# A nanobody against bacterial ribosomal protein uL18

The binder covers a set of β-strands and neighbouring loops on bacterial uL18, a protein of the large ribosomal subunit. This surface mixes aromatic and aliphatic side chains with polar and charged ones.

Target sequence: MSKVSRRESTQKRHARIRRRVSGTSERPRLAVFRSNQHIYVQLIDDVAQHTIASASTVDPEVKDKIESGANCAAASEVGKLIAQRAKAKGIEQVVFDRGGNLYHGRVQTLADAAREAGLNF

Starting nanobody (VHH): DVQLVESGGGLVNPGGSLRLSCAASGRTSSVAMIGWFRQAPGKEREFVVAILRDGSTLDAVSLEGRFTISRDNAKNTVYLQINSLRPEDTAVYYCASAKVFRPDSFPFVSAYDYWGQGTLVTVSS

Computed backbone of the complex, before any changes:
């Protein structure tokens, strides 16, 4: 079977167009927020309009393991922590809300750590 | 109570820039955070950026760094600079204030106590 990839390719191009990502209680939205000093991540149920789990560089569990909240090492710790907290609530499947850009730096490191720790997206 | 008034909306071309203002009055000393939200036609309000009392800012990674927030404390005014405008940025933009910053709820409308009436930004396609 040969050319299902044409439709898949068109769908990938549409996915690059900016559009809204939505999370549910079973597959929440992994949303990332950043500042100059910190990175924050939330698992959001957009139907219920609340956060199921969160992690950030201001968390005591992360703060004691890092020297700075602004680097990739800190982002890795936050990625591990959100995966742990998600799994404690029985969540393994998420929808990553990164926009239309390829991610890199702190955001890529956070995503890689979350996947390594067991989140699927 | 805190009163918020947005201004600066208008029609812009794709690739352009626009600066919105949010003038705050009333009991502004109690404000821990001012955020900007936007609501595109047929969609829910979406968190854009926020600024905390200590001057630190928060942005959603999904918006690609095109939105910059700043504050002039002497004027009790917060600004939103929108760069590299795209048609999908067309929305009513709202500022909102909160008395408390909570790391796990700041992107939700329910975390904010007072809201402006909004200013419309239209990006031609």
């Amino acid at each position: 079977m040969s050319k299902v990839s044409r439709r898949e390719s068109t769908q990938k191009r549409h996915a690059r167009i900016r559009r809204r990502v939505s999370g549910t209680s079973e597959r929440p939205r992994l949303a990332v927020f950043r500042s100059n000093q910190h990175i924050y991540v939330q698992l959001i149920d957009d139907v219920a309009q609340h956060t199921i789990a969160s992690a950030s560089t201001v968390d005591p569990e992360v703060k004691d393991k890092i020297e700075s909240g602004a680097n990739c090492a800190a982002a890795s710790e936050v990625g591990k922590l959100i995966a742990q907290r998600a799994k404690a609530k029985g969540i393994e499947q998420v929808v990553f809300d990164r926009g239309g850009n390829l991610y890199h730096g702190r955001v890529q490191t956070l995503a890689d750590a979350a996947r390594e720790a067991g989140l699927n997206f | 109570d805190v009163q918020l008034v947005e201004s600066g909306g208008g029609l812009v071309n794709p690739g352009g820039s626009l600066r919105l203002s949010c003038a705050a009055s009333g009991r502004t000393s109690s404000v821990a955070m001012i955020g900007w939200f936007r609501q595109a036609p047929g969609k829910e309000r979406e968190f854009v950026v926020a600024i905390l009392r200590d001057g630190s800012t928060l942005d959603a990674v999904s918006l690609e760094g095109r939105f910059t927030i700043s504050r002039d404390n002497a004027k009790n005014t917060v600004y939103l600079q929108i760069n590299s405008l795209r048609p999908e940025d067309t929305a009513v933009y709202y500022c909102a204030s909160a008395k408390v910053f909570r790391p796990d709820s700041f992107p939700f409308v329910s975390a904010y106590d007072y809201w402006g009436q909004g200013t419309l930004v239209t990006v031609s396609s």

Numbering runs sequentially along each chain, not by an antibody scheme. All structures and changes in binding here are computed predictions, not laboratory measurements.

At the start, the binder's CDR3 loop lies across target Phe33, Tyr40, Gln42 and Ile44. CDR2 meets target Tyr40 and Arg34, while framework residues touch target Val32 and Phe33. Each variant is made from, and compared with, the best design so far.

## D59E + S105T

With D59E + S105T, the modelled interaction gets stronger. Binder Glu59 keeps aspartate's salt bridge and backbone hydrogen bond to target Arg34, and its longer side chain also rests against that arginine. Binder Thr105, like serine, only grazes target Gln42. Neither mutation can be credited alone, and both carry forward.

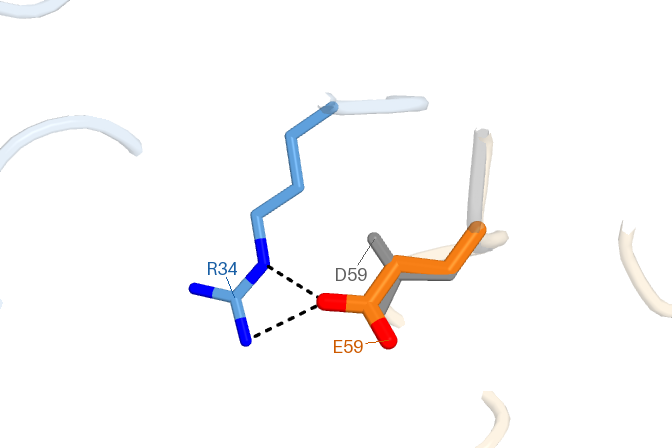
D59E beside target Arg34, with the old side chain gray, the new one orange and the target blue. Dashes in these pictures mark polar contacts in a single prediction; a bond that most other predictions lack is treated as absent in the text.

## E59W + F101V + D104Y

E59W + F101V + D104Y makes the modelled interaction much weaker. Binder Trp59 cannot form the salt bridge to target Arg34, and the small Val101 loses phenylalanine's contact with target Tyr40. Binder Tyr104 gains contacts with target Ser54 and Asp59, but these apparently cannot offset the losses.

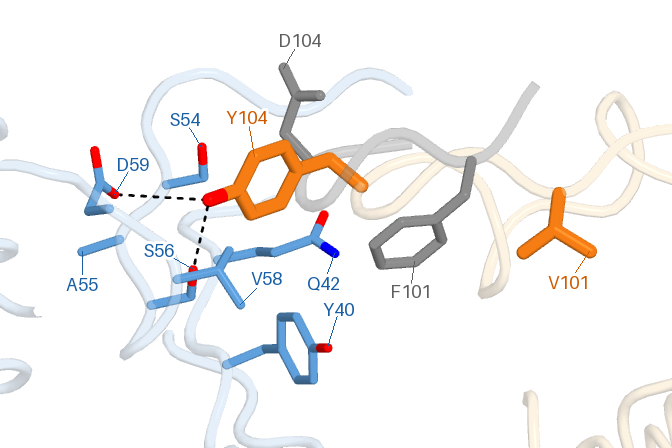
D104Y and F101V, with target Tyr40, Gln42, Ser54 and Asp59.

## E59D + V100T + D104S

The modelled interaction holds steady under E59D + V100T + D104S, so the variant is not kept. Binder Asp59 still pairs with target Arg34, and position 100 has no stable contact either way. Binder Ser104 preserves the hydrogen bonds to target Gln42 and Thr51, which use its backbone and need no particular side chain.

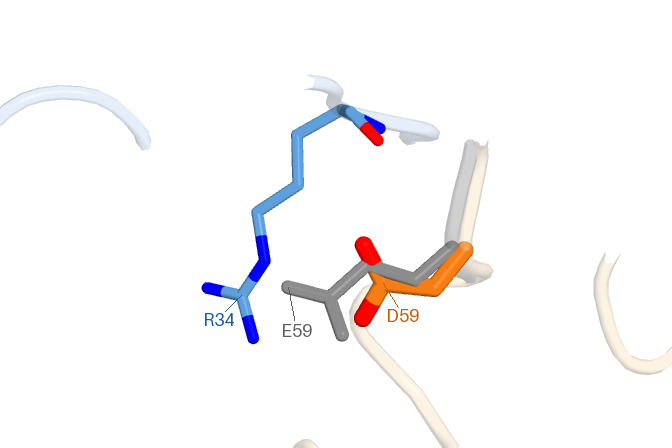
E59D next to target Arg34.

## L58H + E59R + D104S

Combining L58H + E59R + D104S weakens the modelled interaction. Binder His58 stays against target Tyr40, adding a hydrogen bond to it and a contact with Ser35, while Ser104 keeps its backbone bonds. Binder Arg59 hydrogen-bonds to target Asn36 but puts a positive charge beside Arg34. Trading attraction for repulsion is a plausible cause, though it is not tested alone.

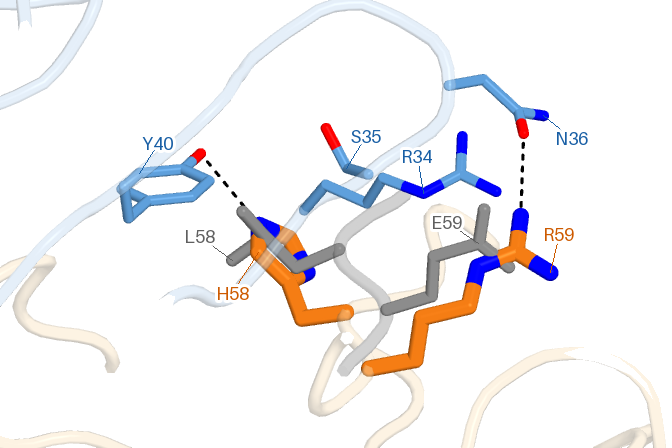
E59R and L58H among target Arg34, Ser35, Asn36 and Tyr40.

## F106L

F106L alone gives a weaker modelled interaction. Binder Phe106 touches both target Phe33 and Tyr40, whereas leucine reaches only Phe33. Binder Pro103 also loses touch with target Val58. Hydrophobicity seems insufficient here, and a broad ring probably helps span the aromatic patch.

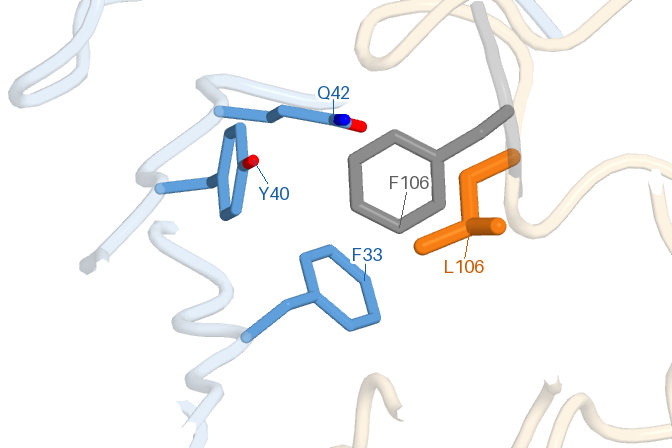
F106L with target Phe33, Tyr40 and Gln42.

## F108I

F108I strengthens the modelled interaction and joins the best design so far. Binder Ile108 keeps the ring's contacts with target Ile44, Gln49 and His50 but gives up Thr51. Elsewhere, binder Lys43 and Glu44 reach target Arg20, and Val61 meets target Phe33. The smaller hydrophobic side chain may let the nanobody seat more comfortably.

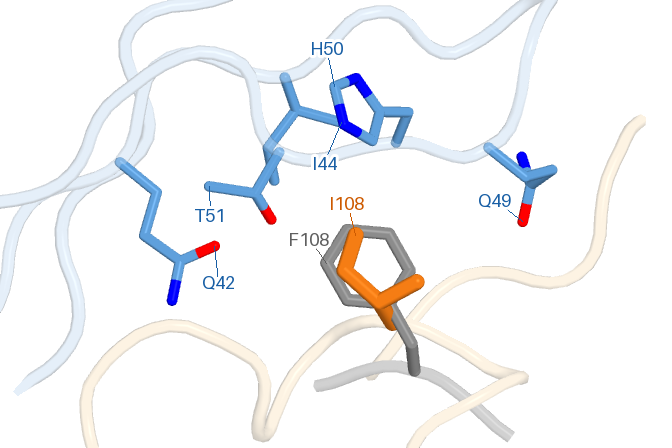
F108I near target Ile44, Gln49, His50 and Thr51.

## P103T + P107L

After P103T + P107L, the modelled interaction is far weaker. Binder Thr103 retains target Tyr40 and Gln42 but loses Val58. Binder Leu107 keeps target Phe33 and Gln42 and adds Ile44, which Ile108 no longer touches. Because proline restricts the backbone, these replacements may also loosen CDR3's shape.

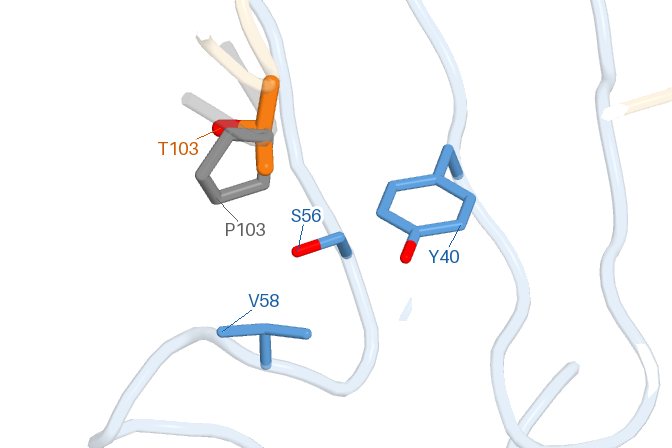
P103T with target Tyr40, Ser56 and Val58.

## T57I + F106H + P107G

T57I + F106H + P107G sharply weakens the modelled interaction, and the binder shifts position. Binder His106 and Gly107 hold none of the former contacts with target Phe33, Tyr40 and Gln42. Ile57 loses threonine's faint contact with target residues 34 to 36. A more polar ring beside a flexible glycine probably leaves CDR3 poorly anchored.

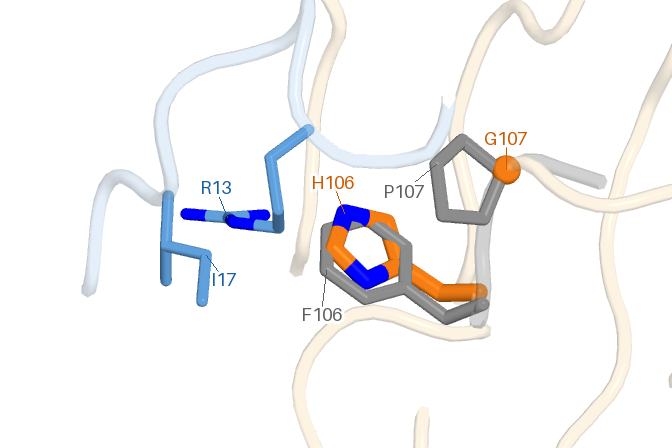
F106H and P107G, with the old binder laid onto the new pose, near target Arg13 and Ile17.

## L58E + F106Y

The modelled interaction becomes much weaker with L58E + F106Y. No reliable placement of the binder emerges, so new contacts cannot be read. Both original side chains lie against target Tyr40, and adding a charge and a hydroxyl there may be costly, but their separate effects are unknown.

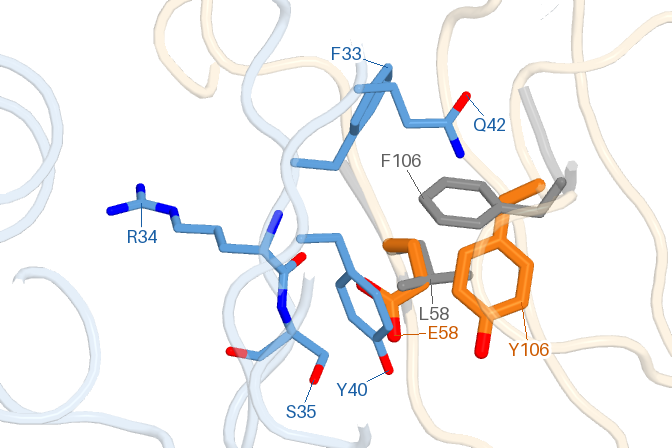
L58E and F106Y laid onto the earlier design's pose, with target Phe33, Arg34 and Tyr40.

## E59D

E59D by itself leaves the modelled interaction essentially unchanged, and glutamate stays. Binder Asp59 maintains the salt bridge, backbone bond and side-chain contact with target Arg34. Either acid appears to serve, which cautions against attributing the first variant's gain to glutamate's length.

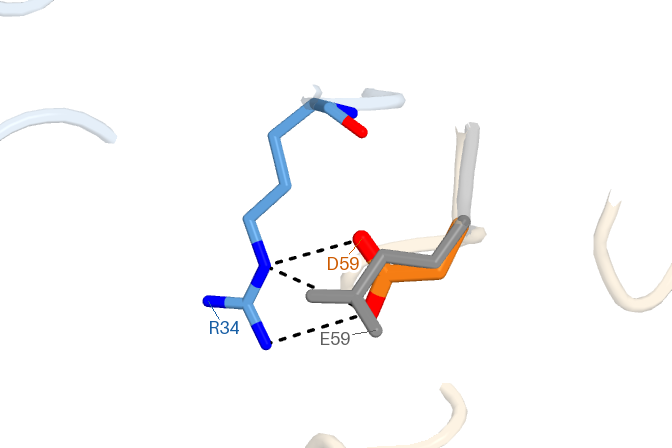
E59D alongside target Arg34.

## V100T

V100T makes no appreciable difference to the modelled interaction and is not retained. Neither side chain at binder position 100 contacts the target consistently. Binder Lys43 and Glu44 let go of target Arg20, suggesting that these peripheral contacts matter little.

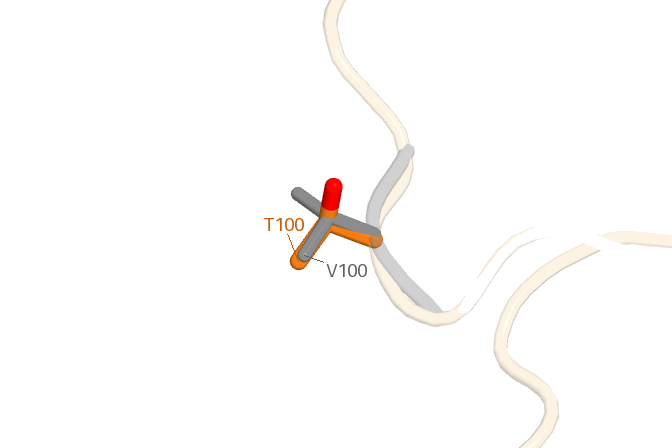
V100T, with no target residue close enough to draw.

## I34T

With I34T, the modelled interaction stays about level, so the best design so far stands. This CDR1 position has no lasting target contact as either isoleucine or threonine, which probably explains its tolerance of a smaller, polar side chain.

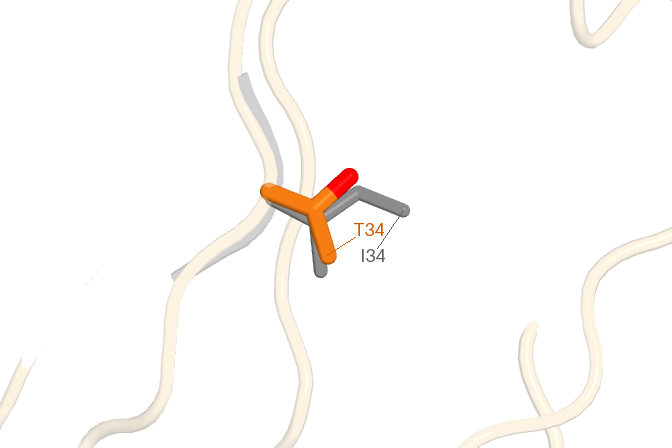
I34T, with no target residue near enough to show.

## I108D

The modelled interaction weakens with I108D. Binder Asp108 gains a hydrogen bond to target Thr51 but loses isoleucine's contacts with Ile44, Gln49 and His50. A short, charged group seems a poor substitute for nonpolar bulk beside target Ile44.

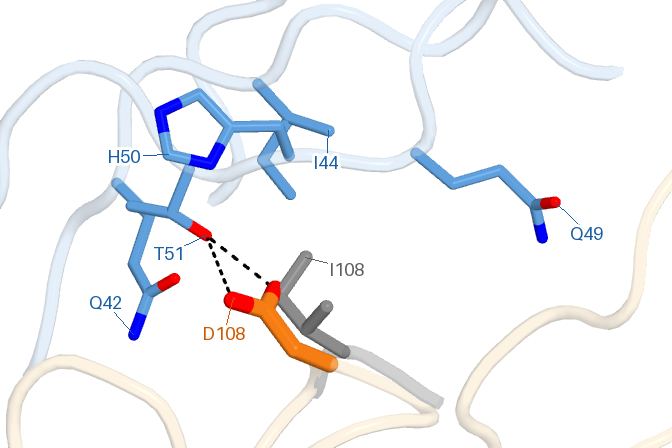
I108D among target Ile44, Gln49, His50 and Thr51.

## D104E

D104E has little effect on the modelled interaction and is set aside. Binder Glu104 keeps the backbone hydrogen bond to target Gln42 and adds one to Thr51. The longer side chain finds no partner of its own, consistent with this position working mainly through its backbone.

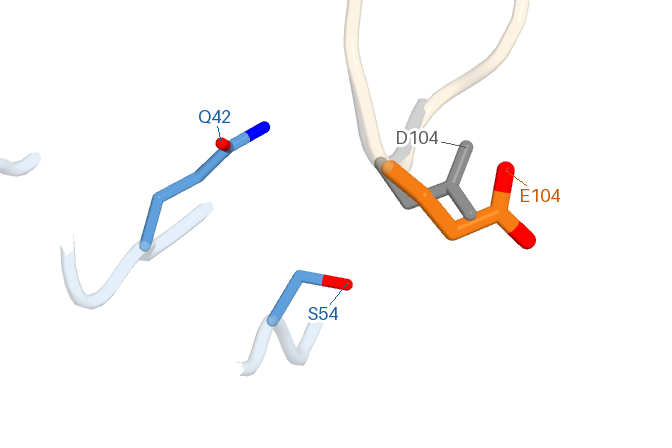
D104E with target Gln42 and Ser54.

## D104P + T105Q + V109Y

Under D104P + T105Q + V109Y, the modelled interaction is greatly weakened. Binder Pro104 makes a backbone bond to target Thr51 but loses the one to Gln42. Binder Gln105 loses threonine's slight contact with Gln42, while Tyr109 sits more fully against target Gln49 than valine does. Proline lacks a backbone NH and may distort the loop, though the other mutations could contribute.

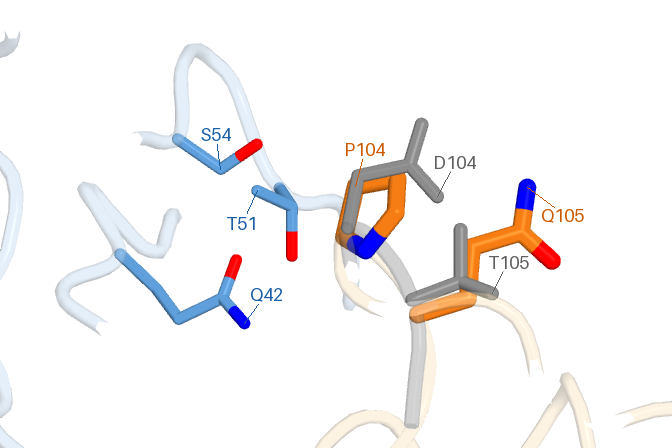
D104P and T105Q near target Gln42, Thr51 and Ser54.

## L58W

L58W produces a much weaker modelled interaction. Where binder Leu58 touches only target Tyr40, tryptophan also reaches Phe33, Arg34, Ser35, His38 and Ile39. Meanwhile, binder Phe101 loses its hold on Tyr40. The bulky ring probably crowds the site, so more contact need not mean a better fit.

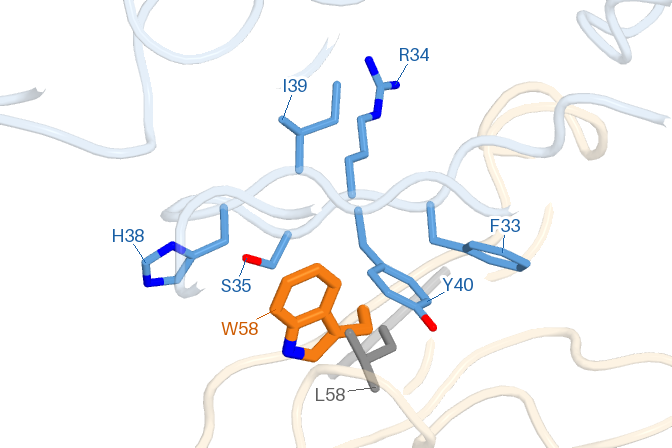
L58W against target Phe33, Arg34, Ser35, His38, Ile39 and Tyr40.

## I34T + L58I + R102N

I34T + L58I + R102N yields a stronger modelled interaction, and all three mutations are kept. Binder Ile58 rests against target Tyr40 as leucine does, while positions 34 and 102 have no stable target contact before or after. Binder Asp104 now touches and hydrogen-bonds to target Ser54. A subtle loop adjustment is possible, but the contacts do not reveal which mutation is responsible.

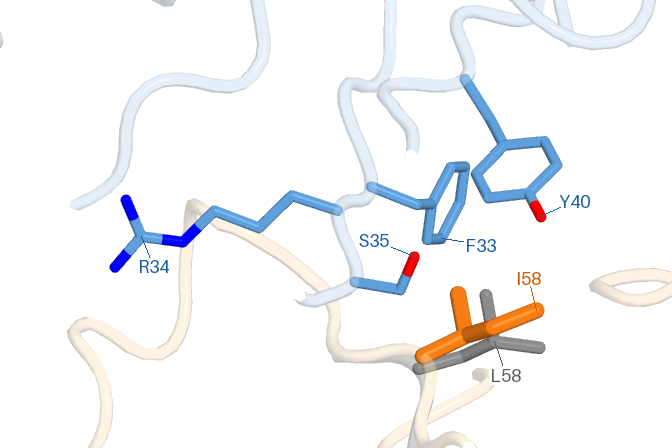
L58I with target Phe33, Arg34, Ser35 and Tyr40.

## The resulting design

The best design overall carries I34T + L58I + D59E + R102N + S105T + F108I. Its modelled interaction is far stronger than the starting design's, and its interface is predicted with confidence.

Final sequence: DVQLVESGGGLVNPGGSLRLSCAASGRTSSVAMTGWFRQAPGKEREFVVAILRDGSTIEAVSLEGRFTISRDNAKNTVYLQINSLRPEDTAVYYCASAKVFNPDTFPIVSAYDYWGQGTLVTVSS

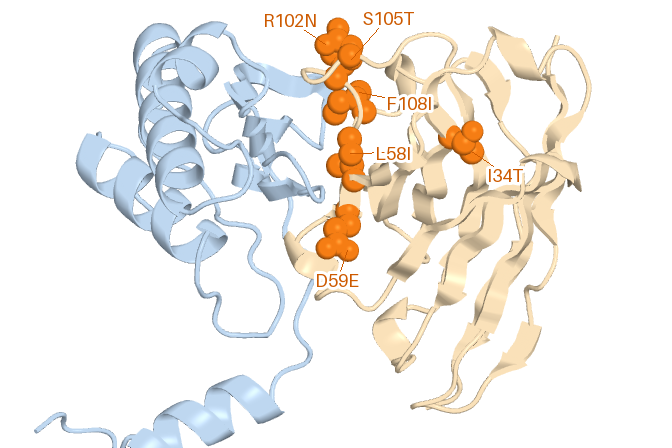
The final complex, with the target pale blue, the binder pale orange and side chains that differ from the start as orange spheres.

## What this target wants

The predictions favor close nonpolar cover for target Phe33 and Tyr40. Binder Phe106 spans both, flanked by Phe101, Pro103 and Pro107, while framework Phe47, Ala60 and Val61 also cover Phe33. Binder position 58 suits leucine or isoleucine beside Tyr40, and position 108 does best with isoleucine against target Ile44.

Among polar contacts, the predictions favor either acid at binder position 59, facing target Arg34, and an undisturbed backbone at 103 and 104 for bonding to target Gln42. Aspartate, glutamate and serine all appear acceptable at 104.

Single mutations argue against tryptophan at binder position 58, leucine at 106 and aspartate at 108. Combined mutations suggest, less certainly, avoiding a positive charge at 59, polar groups at 58 or 106, proline at 104, and the loss of Phe101 or the existing CDR3 prolines.